The starting design is a 65-residue helical minibinder, set against a chemoreceptor zinc-binding domain-containing protein from Alphaproteobacteria.

Target: MSEFLDRAMMTHSAVKNRLVRAIKGEENIDYNTIKRDDACEVGKWIYGEGGQKHATSQIFQEFRRTHAEFHQCASNVLLLHRNGKVAEANAELQRGSFEQKSMEIGSCIVRMKKDPSFW

Starting design: MSLSERAARIAERIAREKGERNPDMVLYMALEELLEEDGVEEFTREEMREVRRVARRVLRRLRRE

Predicted starting complex, target first:
Amino acid sequence: MSEFLDRAMMTHSAVKNRLVRAIKGEENIDYNTIKRDDACEVGKWIYGEGGQKHATSQIFQEFRRTHAEFHQCASNVLLLHRNGKVAEANAELQRGSFEQKSMEIGSCIVRMKKDPSFW
Amino acid sequence: MSLSERAARIAERIAREKGERNPDMVLYMALEELLEEDGVEEFTREEMREVRRVARRVLRRLRRE
């Protein structure tokens, strides 16, 4: 459903803002929780109904992989900050691997919305 | 017209008509329209970065208005 995909985009967009607050010390984010790609609403869909319906779709497979990588990149930002590497954490958010996966998530979501076999 | 010029026009319309100011959401909505216009399934990484740069520039300009 396209409403779910729009919400998925909003949810992933919000992760960036949470990470910015976390490296400023304004929010606590659990490293082990953010690293998991199966606990968020999108992850539950990927490993539940979405996976049951779309497992053979190349776009879905790419989205699942990219979503997992997005969570890994998010956890790396927290790890860099935890190790005192604040400038490197910020660089990852703005122009590094996290930023790249954030754009790729959006691209995957648009492609799924346009594919009639999903909807 | 160029990808950048089309992206700027689309981003401005999205921001003004839908009131969207989140750069990631403006990028997402603009990519959806641009892919439809070009009839392609995806843009390259460089093209996506260009659309992102343009969307952010448009939003910065609108904030100053």

The binder lays its second and third helices across a helical face of the target. Along helix 2, M25, Y28, E32 and L35 cover a patch formed by the target's M9, M10, I109 and V110, while N22 and D24 hydrogen-bond to the target's S13. Helix 3 offers a row of arginines to the region around the target's E99, M103 and E104. Every structure and every effect on binding here comes from computer prediction, and none is measured.

## Trial 1: R52K

Following R52K, predicted binding to the target is essentially unaltered. The binder's R52, on helix 3, forms a salt bridge with the target's E99 and rests against M103, with the similarly charged K16 nearby. Lysine, also long and positive, reproduces all of this. The starting design remains the running best.

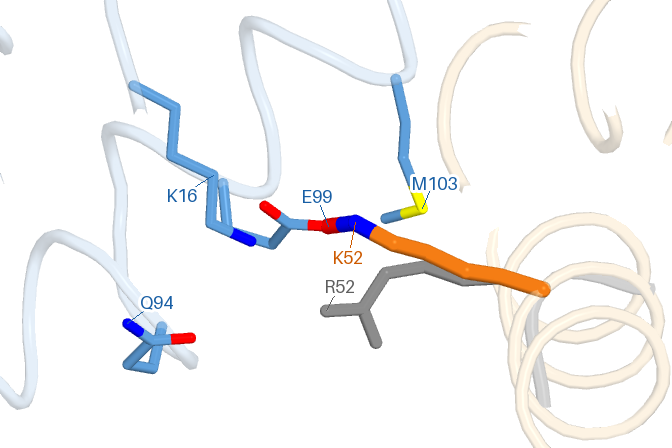
R52K near the target's K16, E99 and M103, with the old side chain in gray, the new one in orange and target residues in blue. Dashes in these pictures mark polar contacts in a single prediction; only those that persist from model to model count as bonds in the text.

## Trial 2: R45I

There is reason to expect that R45I makes binding much stronger. On helix 3, arginine lies against the target's Q100 and pairs with E104. Isoleucine gives up that salt bridge and only grazes Q100, M103 and E104, but the binder's L27 and M48 now reach the target's M103. A compact hydrophobic side chain may let the helices settle around that methionine. This design becomes the running best.

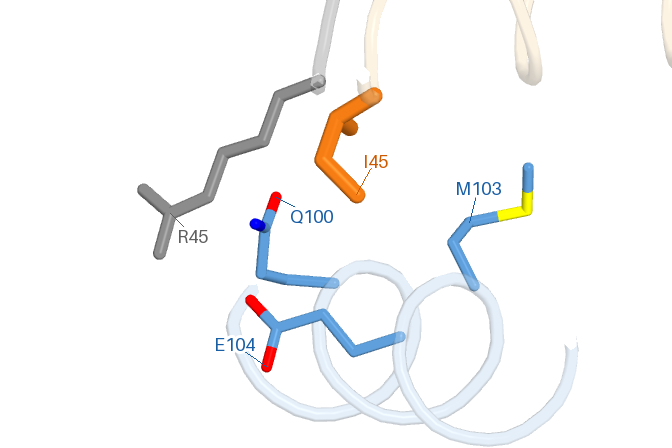
R45I beside the target's Q100, M103 and E104.

## Trial 3: L27P

I'd call L27P a heavy loser for predicted binding. Leucine in helix 2 touches the target's M103, whereas proline makes no lasting contact. The binder's N22 and D24 also lose their hydrogen bonds to the target's S13, and D24 its salt bridge to K16. Proline lacks a backbone NH, so it probably distorts this end of the helix. Leucine stays.

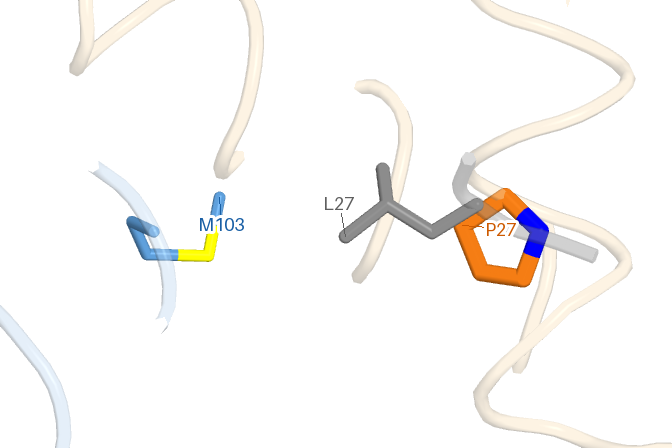
L27P and the target's M103.

## Trial 4: L27F

Following L27F, predicted binding is greatly enhanced. Phenylalanine meets the same target residue as leucine, M103, but with a broad ring, a good partner for methionine's sulfur. The rest of helix 2 adjusts: Y28 hydrogen-bonds to the target's K113, L31 meets S107 and E32 leans on V110, though a few other contacts go. The ring seems to seat the helix better, and it joins the running best.

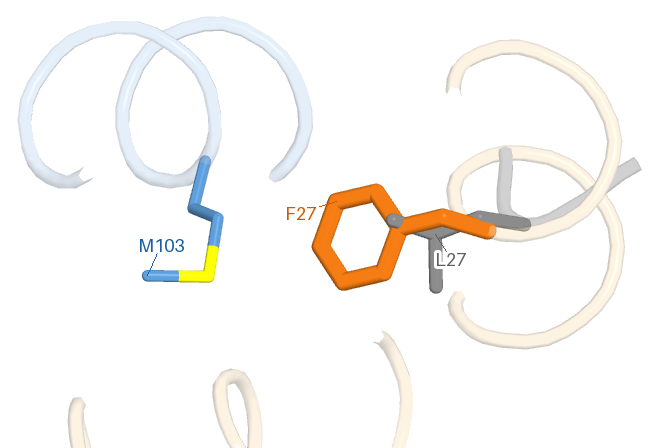
L27F and the target's M103.

## Trial 5: N22S/D24S/Y28F

There is reason to expect that N22S/D24S/Y28F makes binding much weaker. In the running best, N22 and D24, at the entrance to helix 2, hydrogen-bond to the target's S13, and D24 pairs with K16. Y28 hydrogen-bonds to the target's D6 and K113. With shorter serines and no tyrosine hydroxyl, the binder cannot be placed reliably. Losing these polar anchors together is a plausible cause, but no one edit can be blamed, and none is kept.

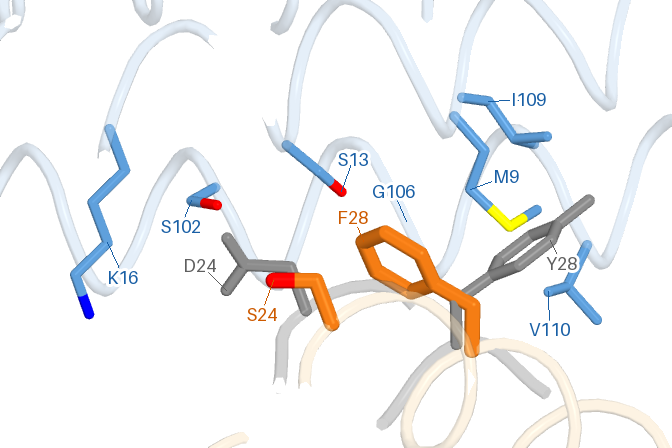
Y28F and D24S among target residues including M9, S13, K16 and V110.

## Trial 6: D24P/E32Q/E42L

I'd call D24P/E32Q/E42L a big loser for predicted binding. The edits remove acids that pair with the target's K16, K113 and R111, respectively, and put a proline at the start of helix 2. The variant has no trustworthy position on the target, so lost charge cannot be separated from a disturbed backbone. The running best stands.

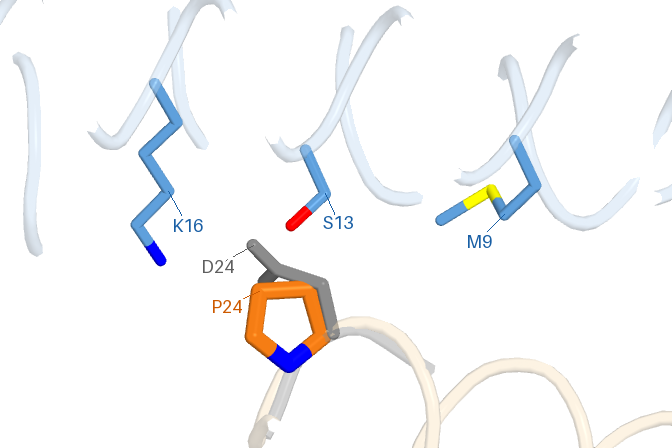
D24P, with the variant laid onto the earlier design's pose, near the target's M9, S13 and K16.

## Trial 7: M29Y/F43Y/V54A

Following M29Y/F43Y/V54A, predicted binding is enhanced. None of the original residues, in helix 2, the following loop and helix 3, holds a contact with the target. Afterward only Y29 brushes it, at D6. Elsewhere, the binder's M48 reaches the target's E104 and R49 pairs with E99. The effect may come through the binder's own packing, but the contacts don't say which edit matters. All three enter the running best.

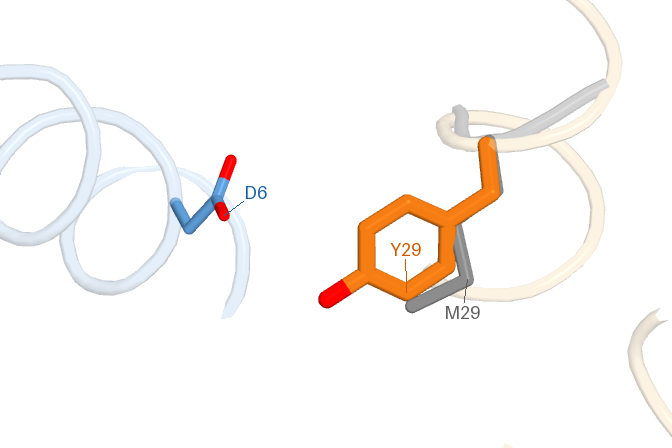
M29Y and the target's D6.

## Trial 8: Y28W

There is reason to expect that Y28W makes binding weaker. Tyrosine spans the target's M9, I109 and V110 and hydrogen-bonds to D6 and K113. Tryptophan loses those bonds, shifts toward M103 and G106, and bonds to S13 instead. The binder's N22 and D24 lose their hold on that serine, and D24 on the target's K16. The larger ring apparently gains its contacts at its neighbors' expense, so tyrosine stays.

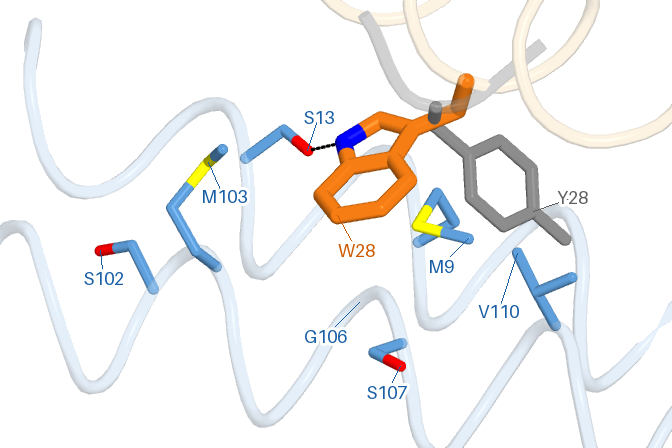
Y28W among target residues including M9, S13, M103, G106 and V110.

## Trial 9: R52L

I'd call R52L neutral for predicted binding. Leucine cannot form arginine's salt bridge with the target's E99, but it still touches E99 and M103 and puts no positive charge near K16. The binder's R56 takes over the pairing with E99. Together with R52K, this suggests a tolerant position. The running best keeps arginine.

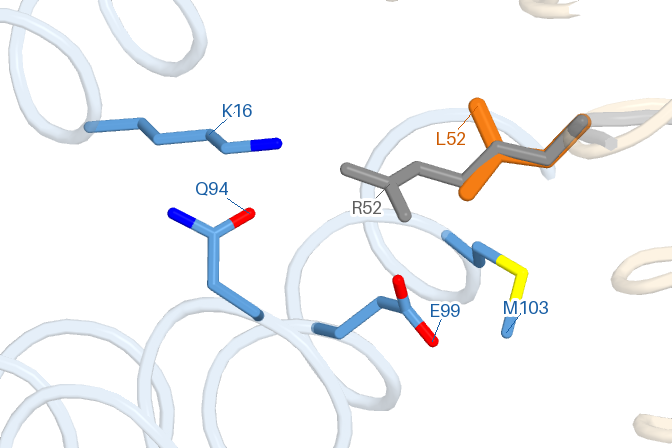
R52L near the target's K16, E99 and M103.

## Trial 10: V40I/E41F/R49F

Following V40I/E41F/R49F, predicted binding is reduced. Loop position 40 stays clear of the target either way. F41 only skims the target's R111, where glutamate forms a salt bridge. F49 lies against the target's Q100 and M103 but gives up arginine's pairing with E99, and the binder's I45 slips off E104. The added nonpolar surface may not repay the lost charge pairs, though each edit's share is unknown. The set is dropped.

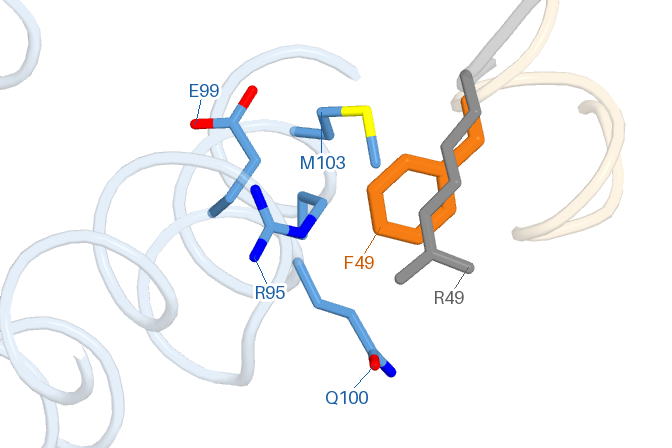
R49F beside the target's R95, E99, Q100 and M103.

## Trial 11: F27L

There is reason to expect that F27L makes binding weaker. Leucine still touches the target's M103, but the binder's Y28 loses its hydrogen bond to K113, L31 leaves S107 and M48 leaves E104. This undoes much of what trial 4 brought, supporting the idea that the ring positions the surrounding interface. Phenylalanine stays.

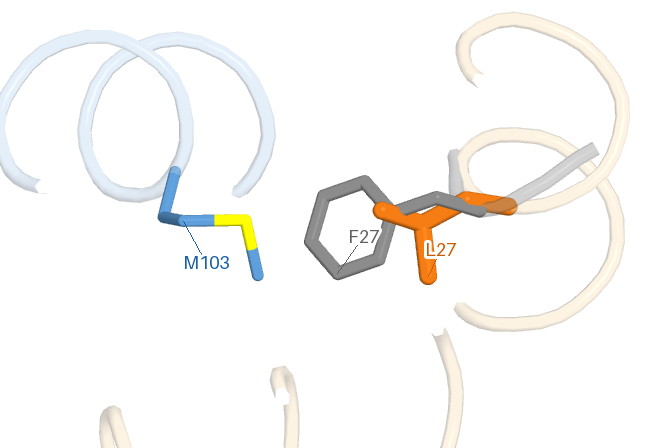
F27L and the target's M103.

## Trial 12: E36Q

I'd call E36Q neutral for predicted binding. Glutamate, late in helix 2, pairs with the target's K114, while uncharged glutamine hardly reaches it. A salt bridge at the rim competes with water, which may be why this one contributes so little. The running best is unchanged.

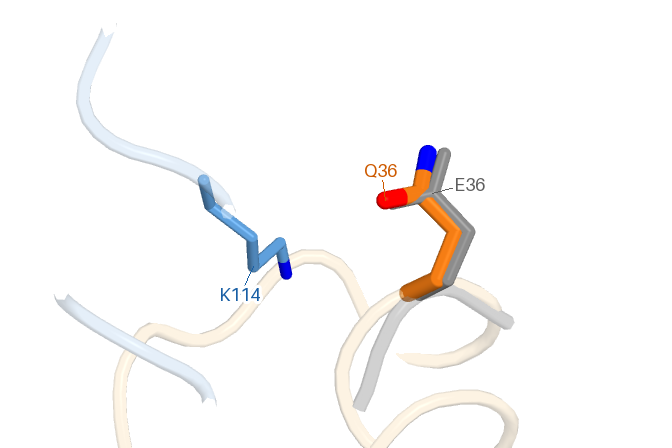
E36Q and the target's K114.

## Trial 13: M48K

Following M48K, predicted binding is reduced. Methionine on helix 3 nestles against the target's M103, E104 and S107. Lysine trades that for a hydrogen bond to S107 and forms no salt bridge with E104, while the binder's E42 stops leaning on the target's R111. The spot appears to need a snug nonpolar side chain more than a charge, and methionine is retained.

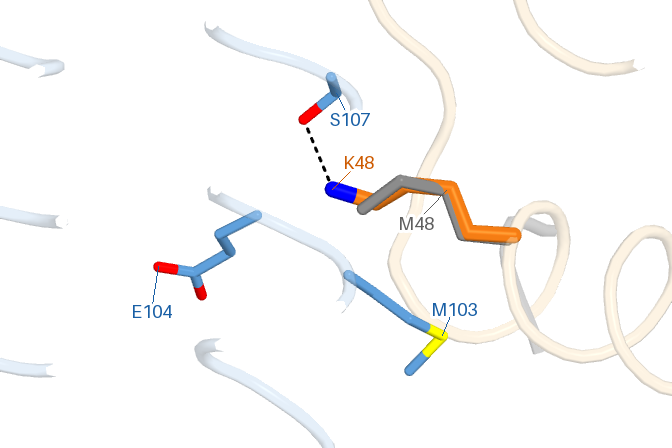
M48K beside the target's M103, E104 and S107.

## Trial 14: E36M/E41Y/R49M

There is reason to expect that E36M/E41Y/R49M makes binding much weaker. The salt bridges to the target's K114, R111 and E99 go, and the binder lands in a different pose. There, M36 meets the target's K16 and N17, Y41 hydrogen-bonds to the target's R21 and E27, and M49 has no regular partner. The original charges may collectively help fix the binder's orientation. These edits are not carried forward.

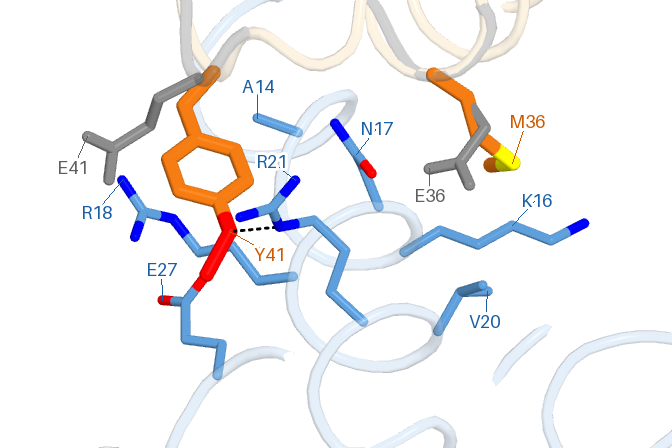
E41Y and E36M, with the old binder laid onto the new pose, near the target's K16, N17, R18, R21 and E27.

## Trial 15: N22T/I45H/M48F

I'd call N22T/I45H/M48F a heavy loser for predicted binding. T22 only grazes the target's S13, and the binder's D24 loses its bond there too. On helix 3, H45 lets go of the target's Q100 and E104, and F48 keeps S107 but not M103 or E104. The rigid rings may fit poorly, but with both helices disturbed, the cause cannot be isolated. The running best stands.

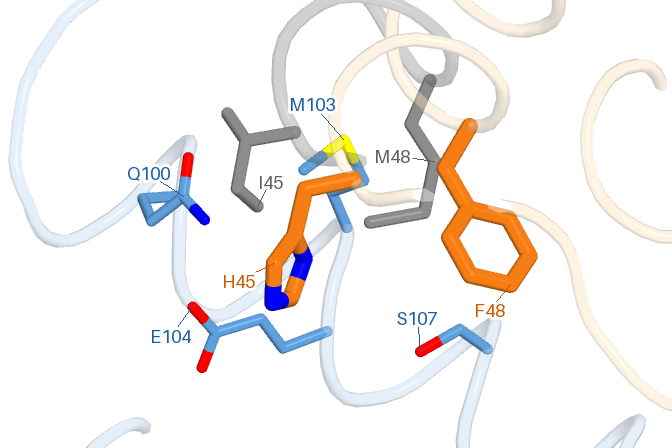
M48F and I45H near the target's Q100, M103, E104 and S107.

## Trial 16: E32R

Following E32R, predicted binding is reduced. Glutamate in helix 2 rests on the target's V110 and pairs with K113. Arginine keeps V110 and finds a salt bridge with D6, but it brings a positive charge up to K113, and the binder's Y28 loses its bond to that lysine. The new pair seemingly cannot offset the disruption, so glutamate stays.

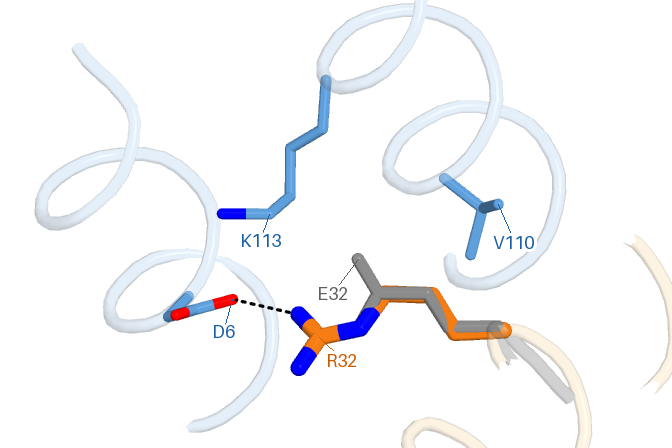
E32R among the target's D6, V110 and K113.

## Trial 17: E41R

There is reason to expect that E41R makes binding weaker. The loop glutamate lies against the target's R111 and forms a salt bridge with it. Arginine makes only glancing contact, as one might expect between positive side chains. The binder's E32 gains a pairing with the target's K114, but Y28 again loses its bond to K113. Glutamate is kept.

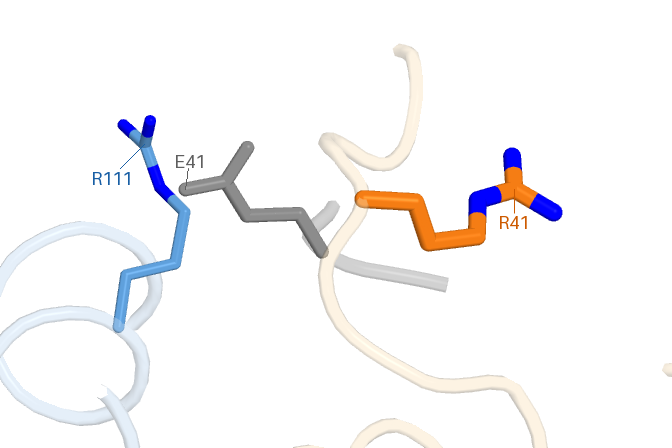
E41R and the target's R111.

## Trial 18: D24E/M25I/F27W

I'd call D24E/M25I/F27W a loser for predicted binding. E24 keeps the salt bridge to the target's K16 but loses the hydrogen bond to S13. I25 covers the target's M9 and M10 as methionine does, and W27 spreads beyond M103 to M9 and G106. Farther along, the binder's L31 leaves the target's S107 and E36 parts from K114. Extra bulk may nudge helix 2 out of place, though no edit is tested alone. The set is dropped.

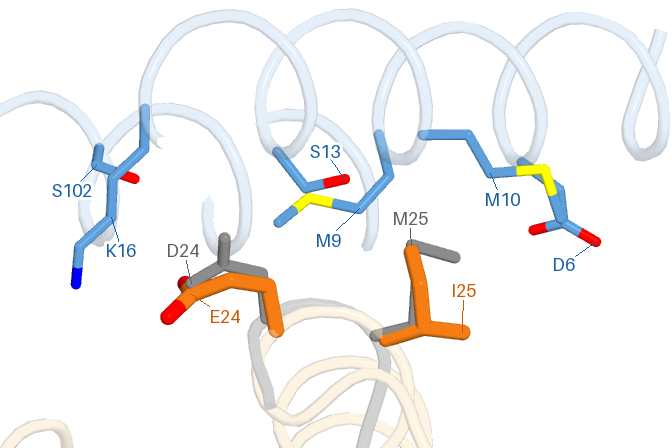
D24E and M25I near target residues including M9, M10, S13 and K16.

## What this target wants

The overall best is the design from trial 7, carrying L27F/M29Y/F43Y/R45I/V54A. It is predicted to bind far better than the start, with a confidently modelled interface.

Final design: MSLSERAARIAERIAREKGERNPDMVFYYALEELLEEDGVEEYTIEEMREVRRAARRVLRRLRRE

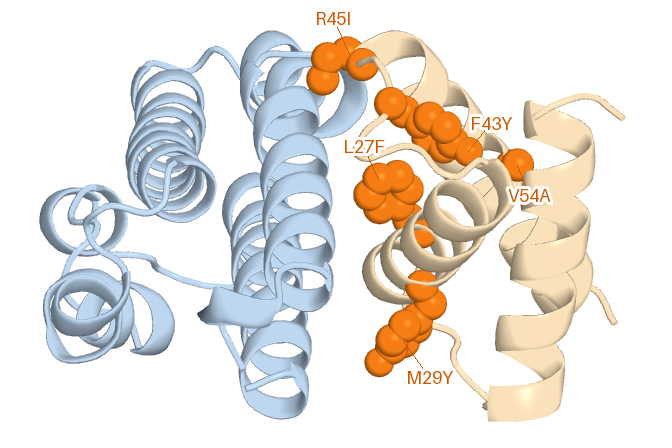
The final complex, with the target in pale blue, the binder in pale orange and side chains that differ from the start as orange spheres.

The predictions favor nonpolar side chains of the proper size around the target's M103 and E104: phenylalanine at binder position 27, isoleucine at 45 and methionine at 48. At 28 they favor tyrosine over tryptophan, covering the target's M9 and V110 while bonding to D6 and K113.

Around that core, they favor acids at binder positions 32 and 41, facing the target's K113 and R111. The binder's N22 and D24, at the target's S13 and K16, and R49, at E99, also look worth keeping, although they are only edited in combination. Positions 36 and 52 tolerate losing their charge individually.

The predictions argue against proline at 27, lysine at 48, positive charges facing the target's K113 or R111, and removing several polar anchors at once.